# Shaping a Minibinder for a DUF59 Protein

The target is a bacterial DUF59 domain-containing protein: MVTEEKVKEAVAQVIDPEIRLNVVDLGFIYGIEVEEGNVDIKMTLTTRGCPLHQLLSKQVEEVVHSIEGVKSVKVNLVWDPPWSPKMMTDSAKKFLGFRDDMMEE

The starting design is a helical minibinder of 93 residues: SRRRKIRRMIRLVEEAIREYARLMREIRDEVSKRRLYDVFRALEDALDDFRDDDYDPDAYAELRRSYIYVYIKMQVYKRRLRRLRRRRRRRRR

Structure prediction before any mutation:
Amino acid sequence: MVTEEKVKEAVAQVIDPEIRLNVVDLGFIYGIEVEEGNVDIKMTLTTRGCPLHQLLSKQVEEVVHSIEGVKSVKVNLVWDPPWSPKMMTDSAKKFLGFRDDMMEE
Amino acid sequence: SRRRKIRRMIRLVEEAIREYARLMREIRDEVSKRRLYDVFRALEDALDDFRDDDYDPDAYAELRRSYIYVYIKMQVYKRRLRRLRRRRRRRRR
């Protein structure tokens, strides 16, 4: 019933208000694990100093909790590996004007 | 190669420095200027530190992170600046 795909769809409703792109397209979601209605999410942001990290993690918790069959949600903010623009979807890269030569590392 | 990667990163940072100078001439709001200036200073410091040494992968990583953060902030301000330019042209009429 609760699947990683349904969780990812719900999480994609959460928008970074400064960038105006959803957190999945921005590559902020490092992992989703679902085990009998218990959901664990690994999430990052562009920098550790971002003041929005509490707001975004709470919004992720809320949208996932609203899925039928979810018993618990844990959002773990992680900083390793550091976020990189390579983690964004192609549409997010296009929106922000990133070129392929900026992604190489 | 490592040298090609380093040269490309330095060119990207230098391009960002030039673009920052153009944006600062257009921004009138003091709060926005200060926010962008602080982020840009961190990039300049990272570039200066990187140029003074033999290759240091930690210094390169810091430079790349600083550049990417500046780049994102500049794209956001460019969209805001386009809206402000349209409003200024209307007021001249």
């Amino acid at each position: 019933m609760v699947t990683e795909e349904k969780v990812k769809e719900a999480v994609a409703q959460v928008i970074d208000p400064e960038i105006r792109l959803n957190v999945v397209d921005l590559g902020f979601i490092y992992g989703i694990e679902v085990e009998e209605g218990n959901v664990d999410i690994k999430m990052t942001l562009t920098t550790r100093g971002c003041p929005l990290h509490q707001l975004l993690s709470k919004q992720v918790e809320e949208v996932v909790h609203s899925i039928e069959g979810v018993k618990s949600v844990k959002v773990n903010l992680v900083w390793d590996p550091p976020w990189s623009p390579k983690m964004m979807t192609d549409s997010a890269k296009k929106f922000l004007g990133f070129r392929d030569d900026m992604m190489e590392e | 190669s490592r040298r090609r990667k380093i040269r490309r990163m330095i060119r990207l940072v230098e391009e960002a420095i030039r673009e920052y100078a153009r944006l600062m001439r257009e921004i009138r709001d003091e709060v926005s200027k200060r926010r962008l200036y602080d982020v840009f200073r961190a990039l300049e410091d990272a570039l200066d530190d990187f140029r003074d040494d033999d290759y240091d992968p930690d210094a390169y990583a810091e430079l790349r992170r600083s550049y990417i953060y500046v780049y994102i902030k500049m794209q956001v301000y460019k969209r805001r600046l386009r809206r402000l330019r349209r409003r200024r042209r209307r007021r001249r009429r």

At the outset, the binder's third helix lies across a hydrophobic patch formed by the target's Ile19, Trp83, Pro85, Phe95, Phe98 and Met102. Its first helix meets the target's acidic end, at Asp101, Glu104 and Glu105.

All structures and binding outcomes here are computer predictions, not measurements. Each trial edits the best design so far, called the incumbent.

## The acidic end and the neighboring patch

What does K5Y do, near the start of the first helix? The variant is predicted to bind more weakly and is set aside. Binder Lys5 rests against target Glu105, whereas the tyrosine version cannot be placed reliably. A positive side chain may suit this acidic region better than an aromatic ring.

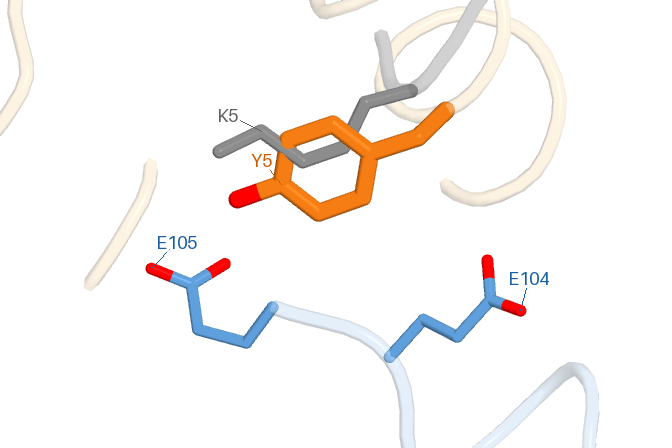
K5Y is overlaid on the earlier pose near target Glu104 and Glu105, with the old side chain gray, the new one orange and target residues blue. Dashes in these pictures mark polar contacts in a single prediction; the text follows the consensus of the predictions, so the two can differ.

How does the third helix respond to I68P? Computed binding goes down. Binder Ile68 sits against target Pro85 and Phe98, and the variant yields no dependable pose. Proline lacks the backbone NH that a helix uses for hydrogen bonding, so it may distort this binding surface.

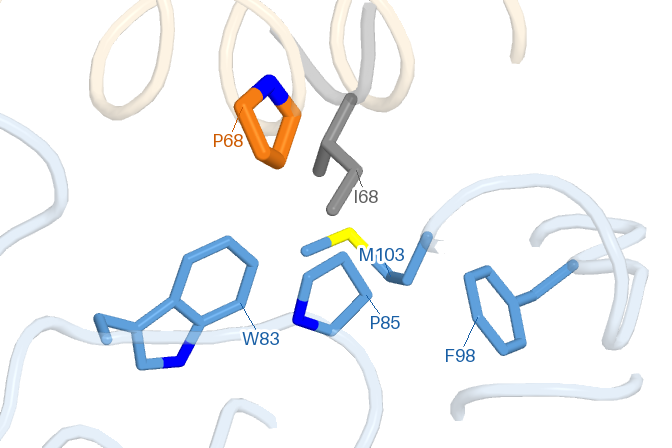
I68P is shown with target Trp83, Pro85, Phe98 and Met103.

Does R8L, in the first helix, make a difference? Predicted binding is essentially unchanged, and the starting design stays. Binder Arg8 forms a hydrogen bond to the backbone of target Asp101 and a salt bridge with Glu104, while leucine only leans on Asp101. New contacts from binder Ile68 to target Trp83 and binder Gln75 to target Leu96 may compensate.

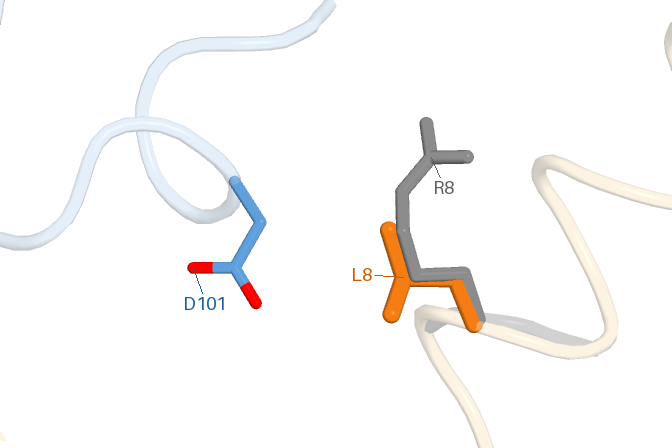
R8L appears beside target Asp101, with the old binder overlaid on the new pose.

What happens when E15D/R64P alters both helices? The pair is computed to be unfavorable. Binder Glu15 has no steady partner at this stage, while Arg64 bonds to the backbone of target Glu104 and touches Glu105. The variant's placement is uncertain. A proline within a helix is a plausible cause, but the two edits cannot be separated.

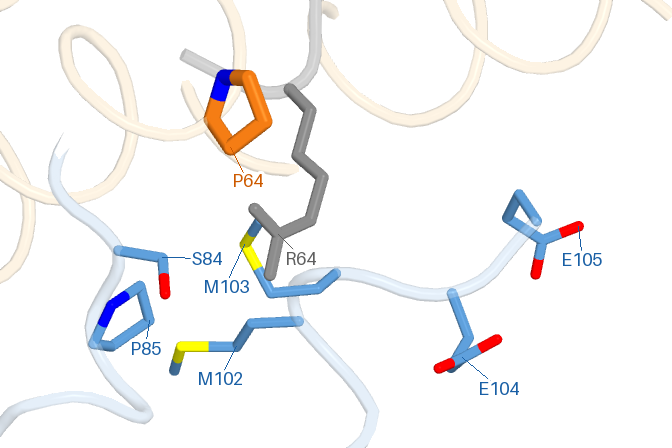
R64P is shown with target Pro85 and the stretch from Met102 to Glu105.

## Along the third helix

What comes of R79I, farther along the helix? Predicted binding is improved, and this design becomes the incumbent. Both arginine and isoleucine lie against target Phe95, and binder Gln75 now reaches target Leu96. That contact also appeared with R8L to no net benefit, so the contacts do not fully explain the gain.

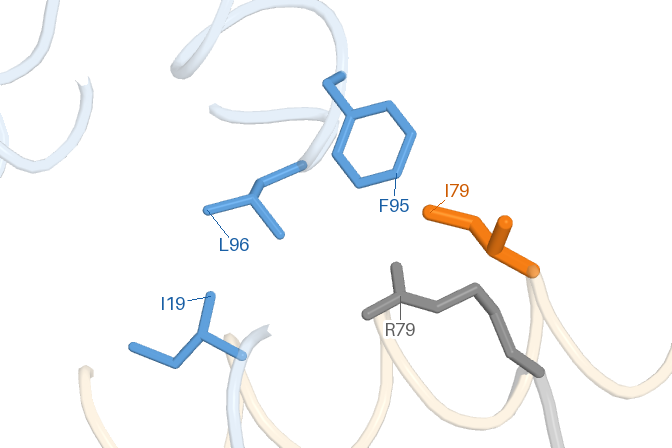
R79I is shown among target Ile19, Phe95 and Leu96.

How does Y71H/R80E fare on top of that? The variant is predicted to bind much more tightly, and both edits are carried forward. Binder Tyr71 hydrogen-bonds to the backbone of target Gly97. The smaller histidine bonds to the backbones of both Leu96 and Gly97 while staying against Phe98 and Met102.

Meanwhile, binder Glu80 turns a like-charge encounter with target Arg20 into a salt bridge, and binder Arg64 gains a bridge to target Glu105. Both edits make chemical sense, and this trial alone cannot divide the credit.

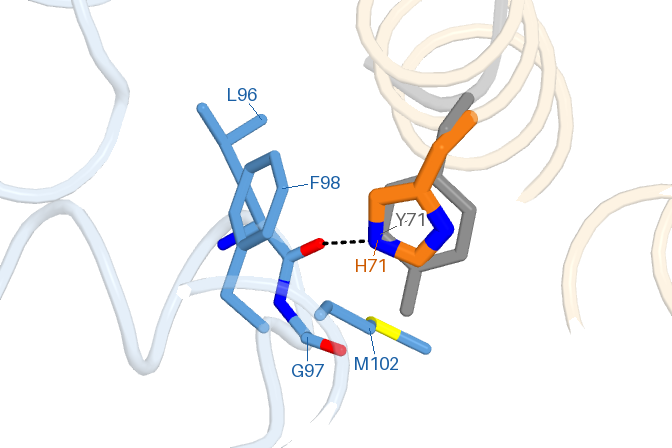
Y71H is shown with target Leu96, Gly97, Phe98 and Met102.

## Around target Leu96 and Met102

What follows from L12I, which exchanges isomers in the first helix? Computed binding goes down sharply. In the incumbent, binder Leu12 nestles against target Asp101 and Met102, but isoleucine only grazes Asp101. The salt bridge from binder Glu15 to target Arg99 disappears, as does binder Arg64's bond to the target Met102 backbone. Branching closer to the backbone may spoil a fit that other contacts depend on.

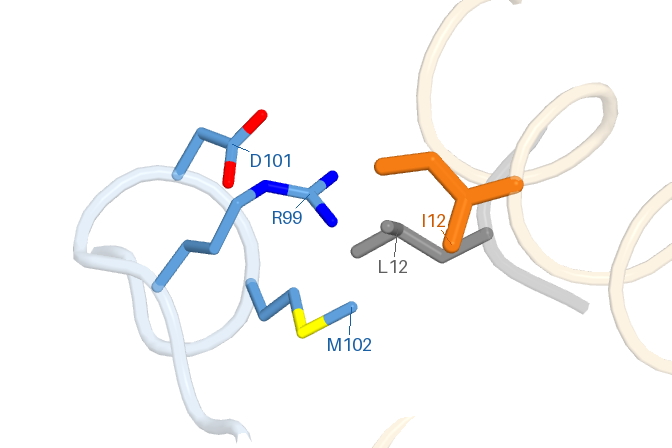
L12I is shown beside target Arg99, Asp101 and Met102.

And Y69R/Q75E, in the third helix? Predicted binding stays about level, so neither edit is kept. Binder Tyr69 only brushes target Glu18 and Thr46, and arginine settles against Thr47 instead. Binder residue 75 touches target Leu96 as either glutamine or glutamate. The bridge from binder Arg64 to target Glu105 is lost without evident cost.

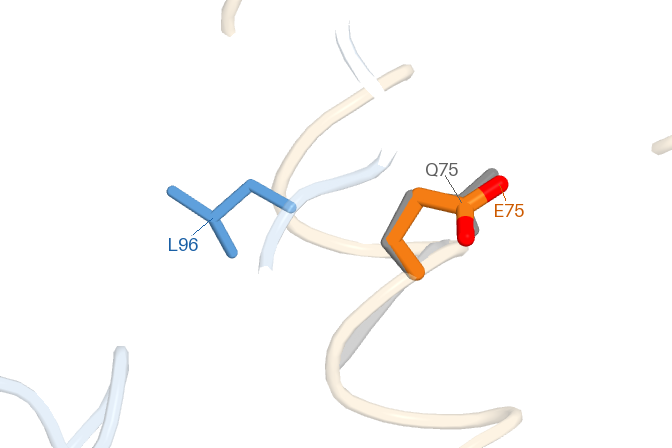
Q75E is shown next to target Leu96.

How does L12H compare with the incumbent? It is predicted to bind more weakly. Histidine hydrogen-bonds to the backbone of target Asp101 but gives up leucine's packing. Binder Tyr67 also leaves target Met102, although binder Lys5 picks up target Glu105. The new polar bond apparently cannot replace the nonpolar contact around Met102.

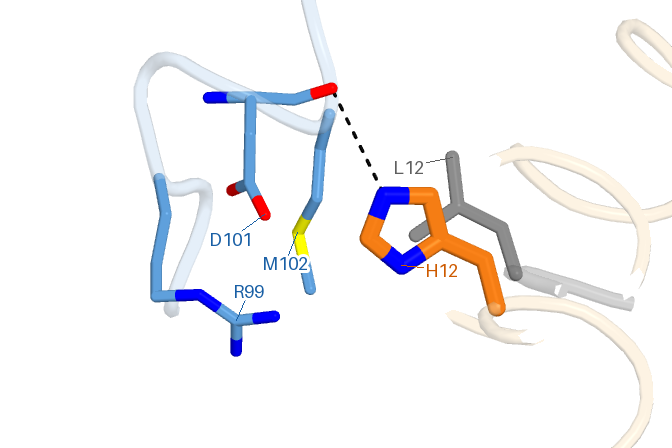
L12H appears with target Arg99, Asp101 and Met102.

What if R64Y adds a ring to the third helix? Computed binding hardly moves, and the incumbent stands. Binder Arg64 bonds to the backbone of target Met102, Met103 and Glu104 and pairs with Glu105. Tyrosine keeps the bonds to Met102 and Glu104 and lies against Pro85 and Glu104, while binder Tyr60 also engages target Glu104. One network seems to substitute for the other.

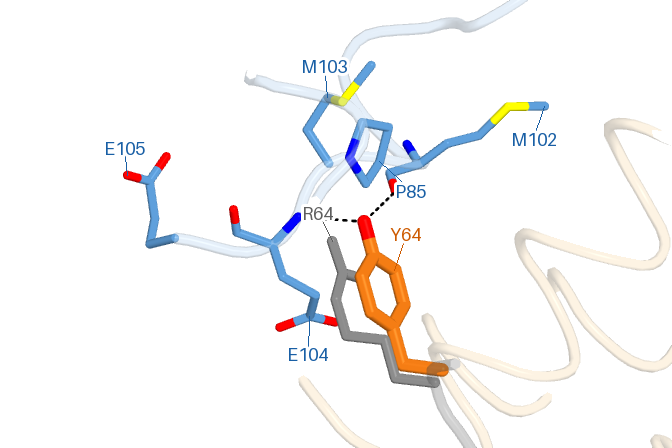
R64Y is shown with target Pro85, Met102, Met103, Glu104 and Glu105.

## The hydrophobic patch

Where does I72Q/E80R lead? Predicted binding is greatly reduced. Binder Ile72 fits among target Ile19, Trp83 and Phe98, whereas glutamine scarcely reaches Ile19 and Phe98. Restoring binder Arg80 removes the bridge to target Arg20, and binder Arg64 loses its bond to target Met102. A polar amide probably suits this oily patch poorly, though its effect is not isolated.

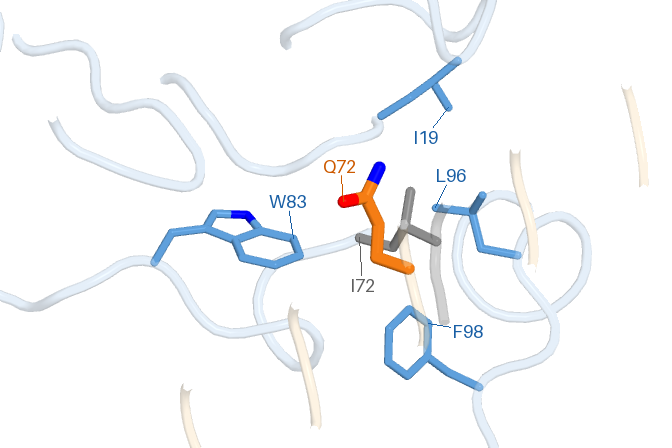
I72Q is shown among target Ile19, Trp83, Leu96 and Phe98.

What does the neighboring edit H71L do? It is computed to be strongly unfavorable. No trustworthy pose emerges, so the new contacts are unknown. Leucine's side chain cannot form hydrogen bonds, which suggests that binder His71's links to the backbone of target Leu96 and Gly97 matter.

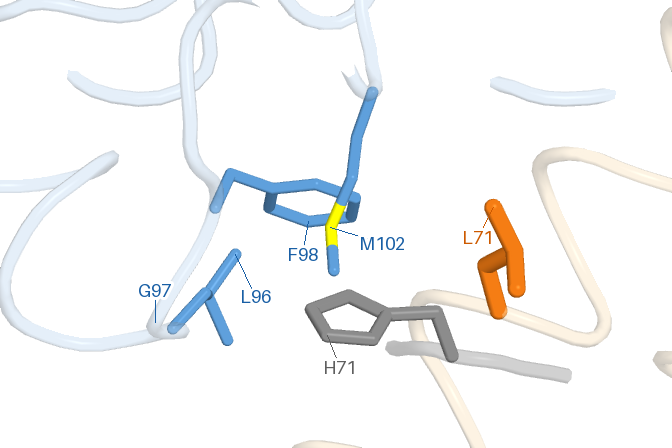
H71L appears with target Leu96, Gly97, Phe98 and Met102.

How does I79K, a return to positive charge, turn out? Predicted binding is about the same, and Ile79 stays in the binder. Lysine preserves the contact with target Phe95 and adds a hydrogen bond to its backbone, while binder Arg64's bridge to target Glu105 drops out. The earlier gain from R79I is therefore unlikely to come simply from removing a charge.

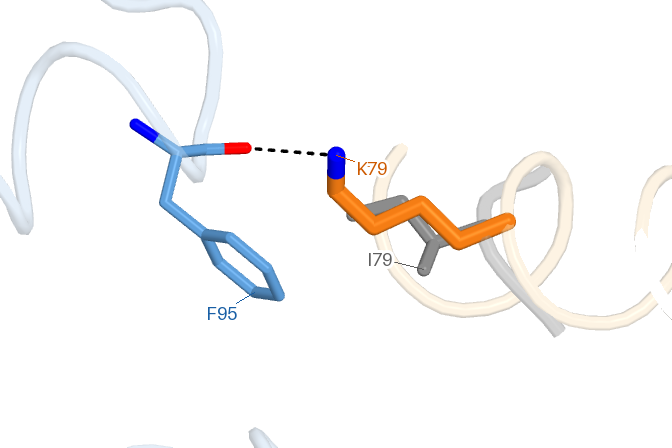
I79K is shown beside target Phe95.

## Near target Arg99 and Arg20

What happens when E15R reverses a charge in the first helix? Computed binding goes down. Binder Glu15 pairs with target Arg99, but arginine finds no lasting partner. Binder Leu12 also slips off target Asp101, and binder Arg64 loses its bridge to target Glu105. Charge complementarity with Arg99 appears useful.

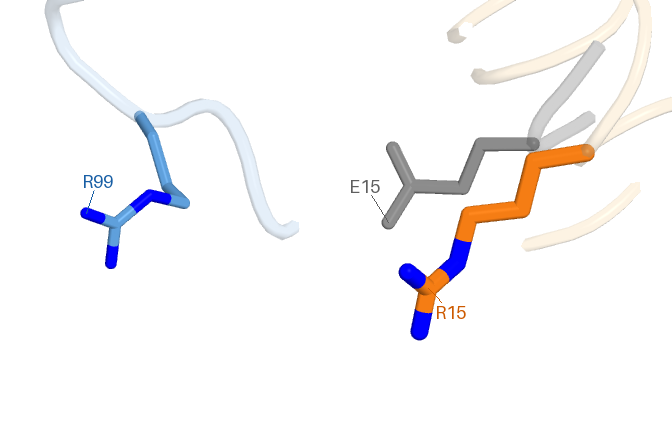
E15R is shown with target Arg99.

And with lysine there, in E15K? Predicted binding is reduced here too. Binder Lys15 sits near target Arg99, putting like charges where a salt bridge was. The same surrounding contacts vanish, along with that between binder Tyr67 and target Met102. Both reversals point toward a preference for an acid here.

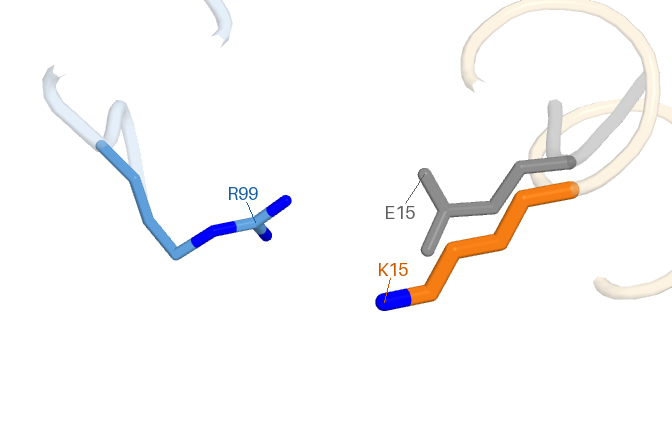
E15K appears next to target Arg99.

How does L12F/E15Q fare in the same helix? The variant is predicted to bind more weakly. Binder Phe12 still covers target Asp101 and Met102, but neutral Gln15 has no stable contact. Binder Tyr67 leaves target Met102, and the bridge from binder Arg64 is gone. Losing the pairing with target Arg99 could explain the result, though the bulkier ring may contribute.

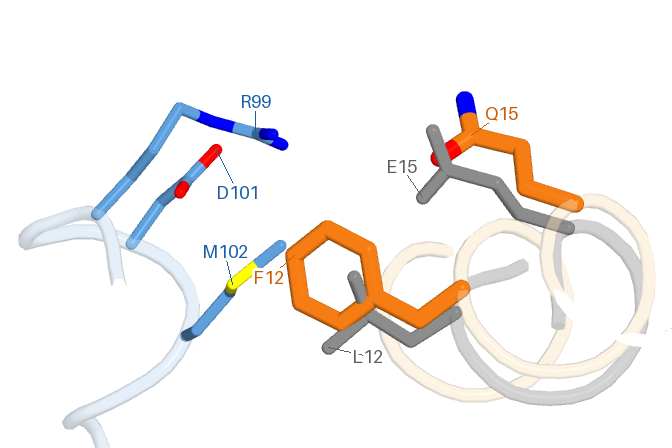
L12F/E15Q is shown with target Arg99, Asp101 and Met102.

What about a charge reversal in the third helix, E80K? Predicted binding is practically unchanged, so the incumbent remains. Binder Lys80 has no consistent partner, and the salt bridges to target Arg20 and Glu105 both disappear. The Arg20 pairing thus looks dispensable, which indirectly suggests that histidine supplied much of the gain from Y71H/R80E.

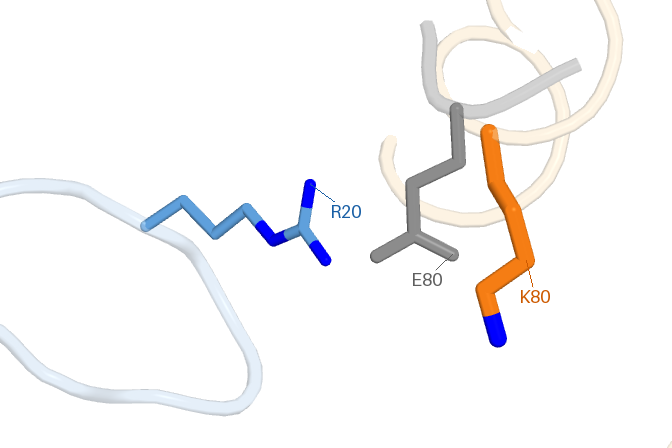
E80K is shown near target Arg20.

What results from L12D/H71F, with an edit in each contacting helix? Computed binding goes down steeply. Binder Asp12 trades leucine's packing for a bridge to target Arg99, which binder Glu15 loses. Binder Phe71 lies against target Gly97, Phe98 and Met102 without histidine's hydrogen bonds.

Elsewhere, binder Gln75 gains a bond to the target Leu96 backbone, while binder Arg8 and Arg64 lose contacts with target Asp101 and Met103, respectively. Both edited positions are sensitive on their own, so either could be responsible.

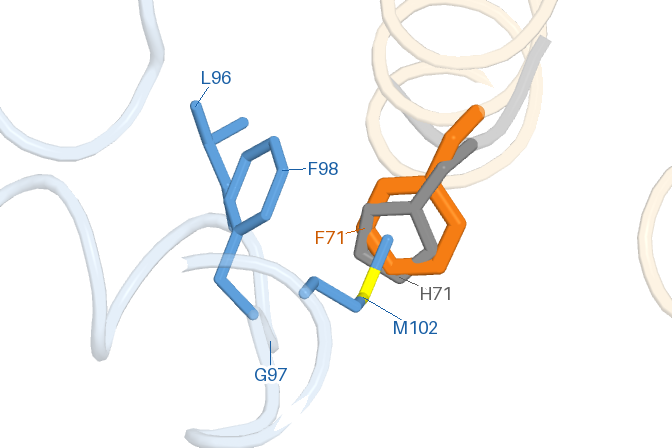
H71F is shown with target Leu96, Gly97, Phe98 and Met102.

## The whole interface

The best design overall carries Y71H/R79I/R80E and is predicted to bind far more tightly than the start: SRRRKIRRMIRLVEEAIREYARLMREIRDEVSKRRLYDVFRALEDALDDFRDDDYDPDAYAELRRSYIYVHIKMQVYKIELRRLRRRRRRRRR

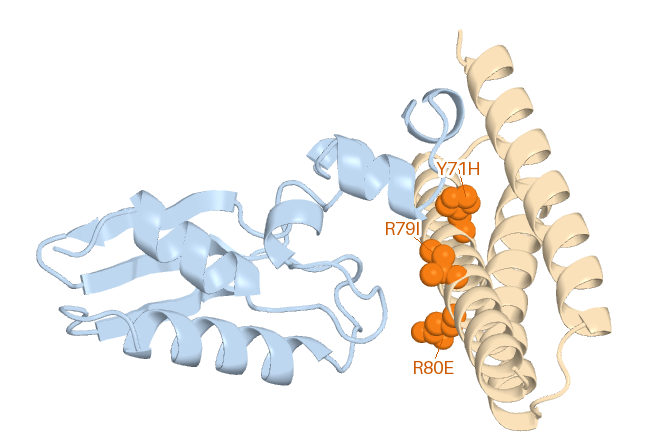
The final complex has the target in pale blue, the binder in pale orange and the side chains changed by Y71H/R79I/R80E as orange spheres.

What, then, does this target want from a binder? The predictions favor an unbroken third helix, with nonpolar Ile68 and Ile72 covering target Ile19, Trp83, Pro85 and Phe98. At binder position 71 they favor histidine, which both packs and hydrogen-bonds to the target backbone. In the first helix they favor leucine's particular shape at 12, against target Asp101 and Met102, and glutamate at 15, opposite target Arg99.

Other binder positions allow more choice. Predicted binding is similar with arginine or leucine at 8, arginine or tyrosine at 64, isoleucine or lysine at 79, and glutamate or lysine at 80, so a visible salt bridge is not always an important one.

The predictions argue against tyrosine at binder position 5, isoleucine or histidine at 12, positive charge at 15, proline at 68, leucine at 71 and arginine at 79. Proline at 64, glutamine at 72, aspartate at 12 and phenylalanine at 71 also look unfavorable, though that evidence comes only from paired edits.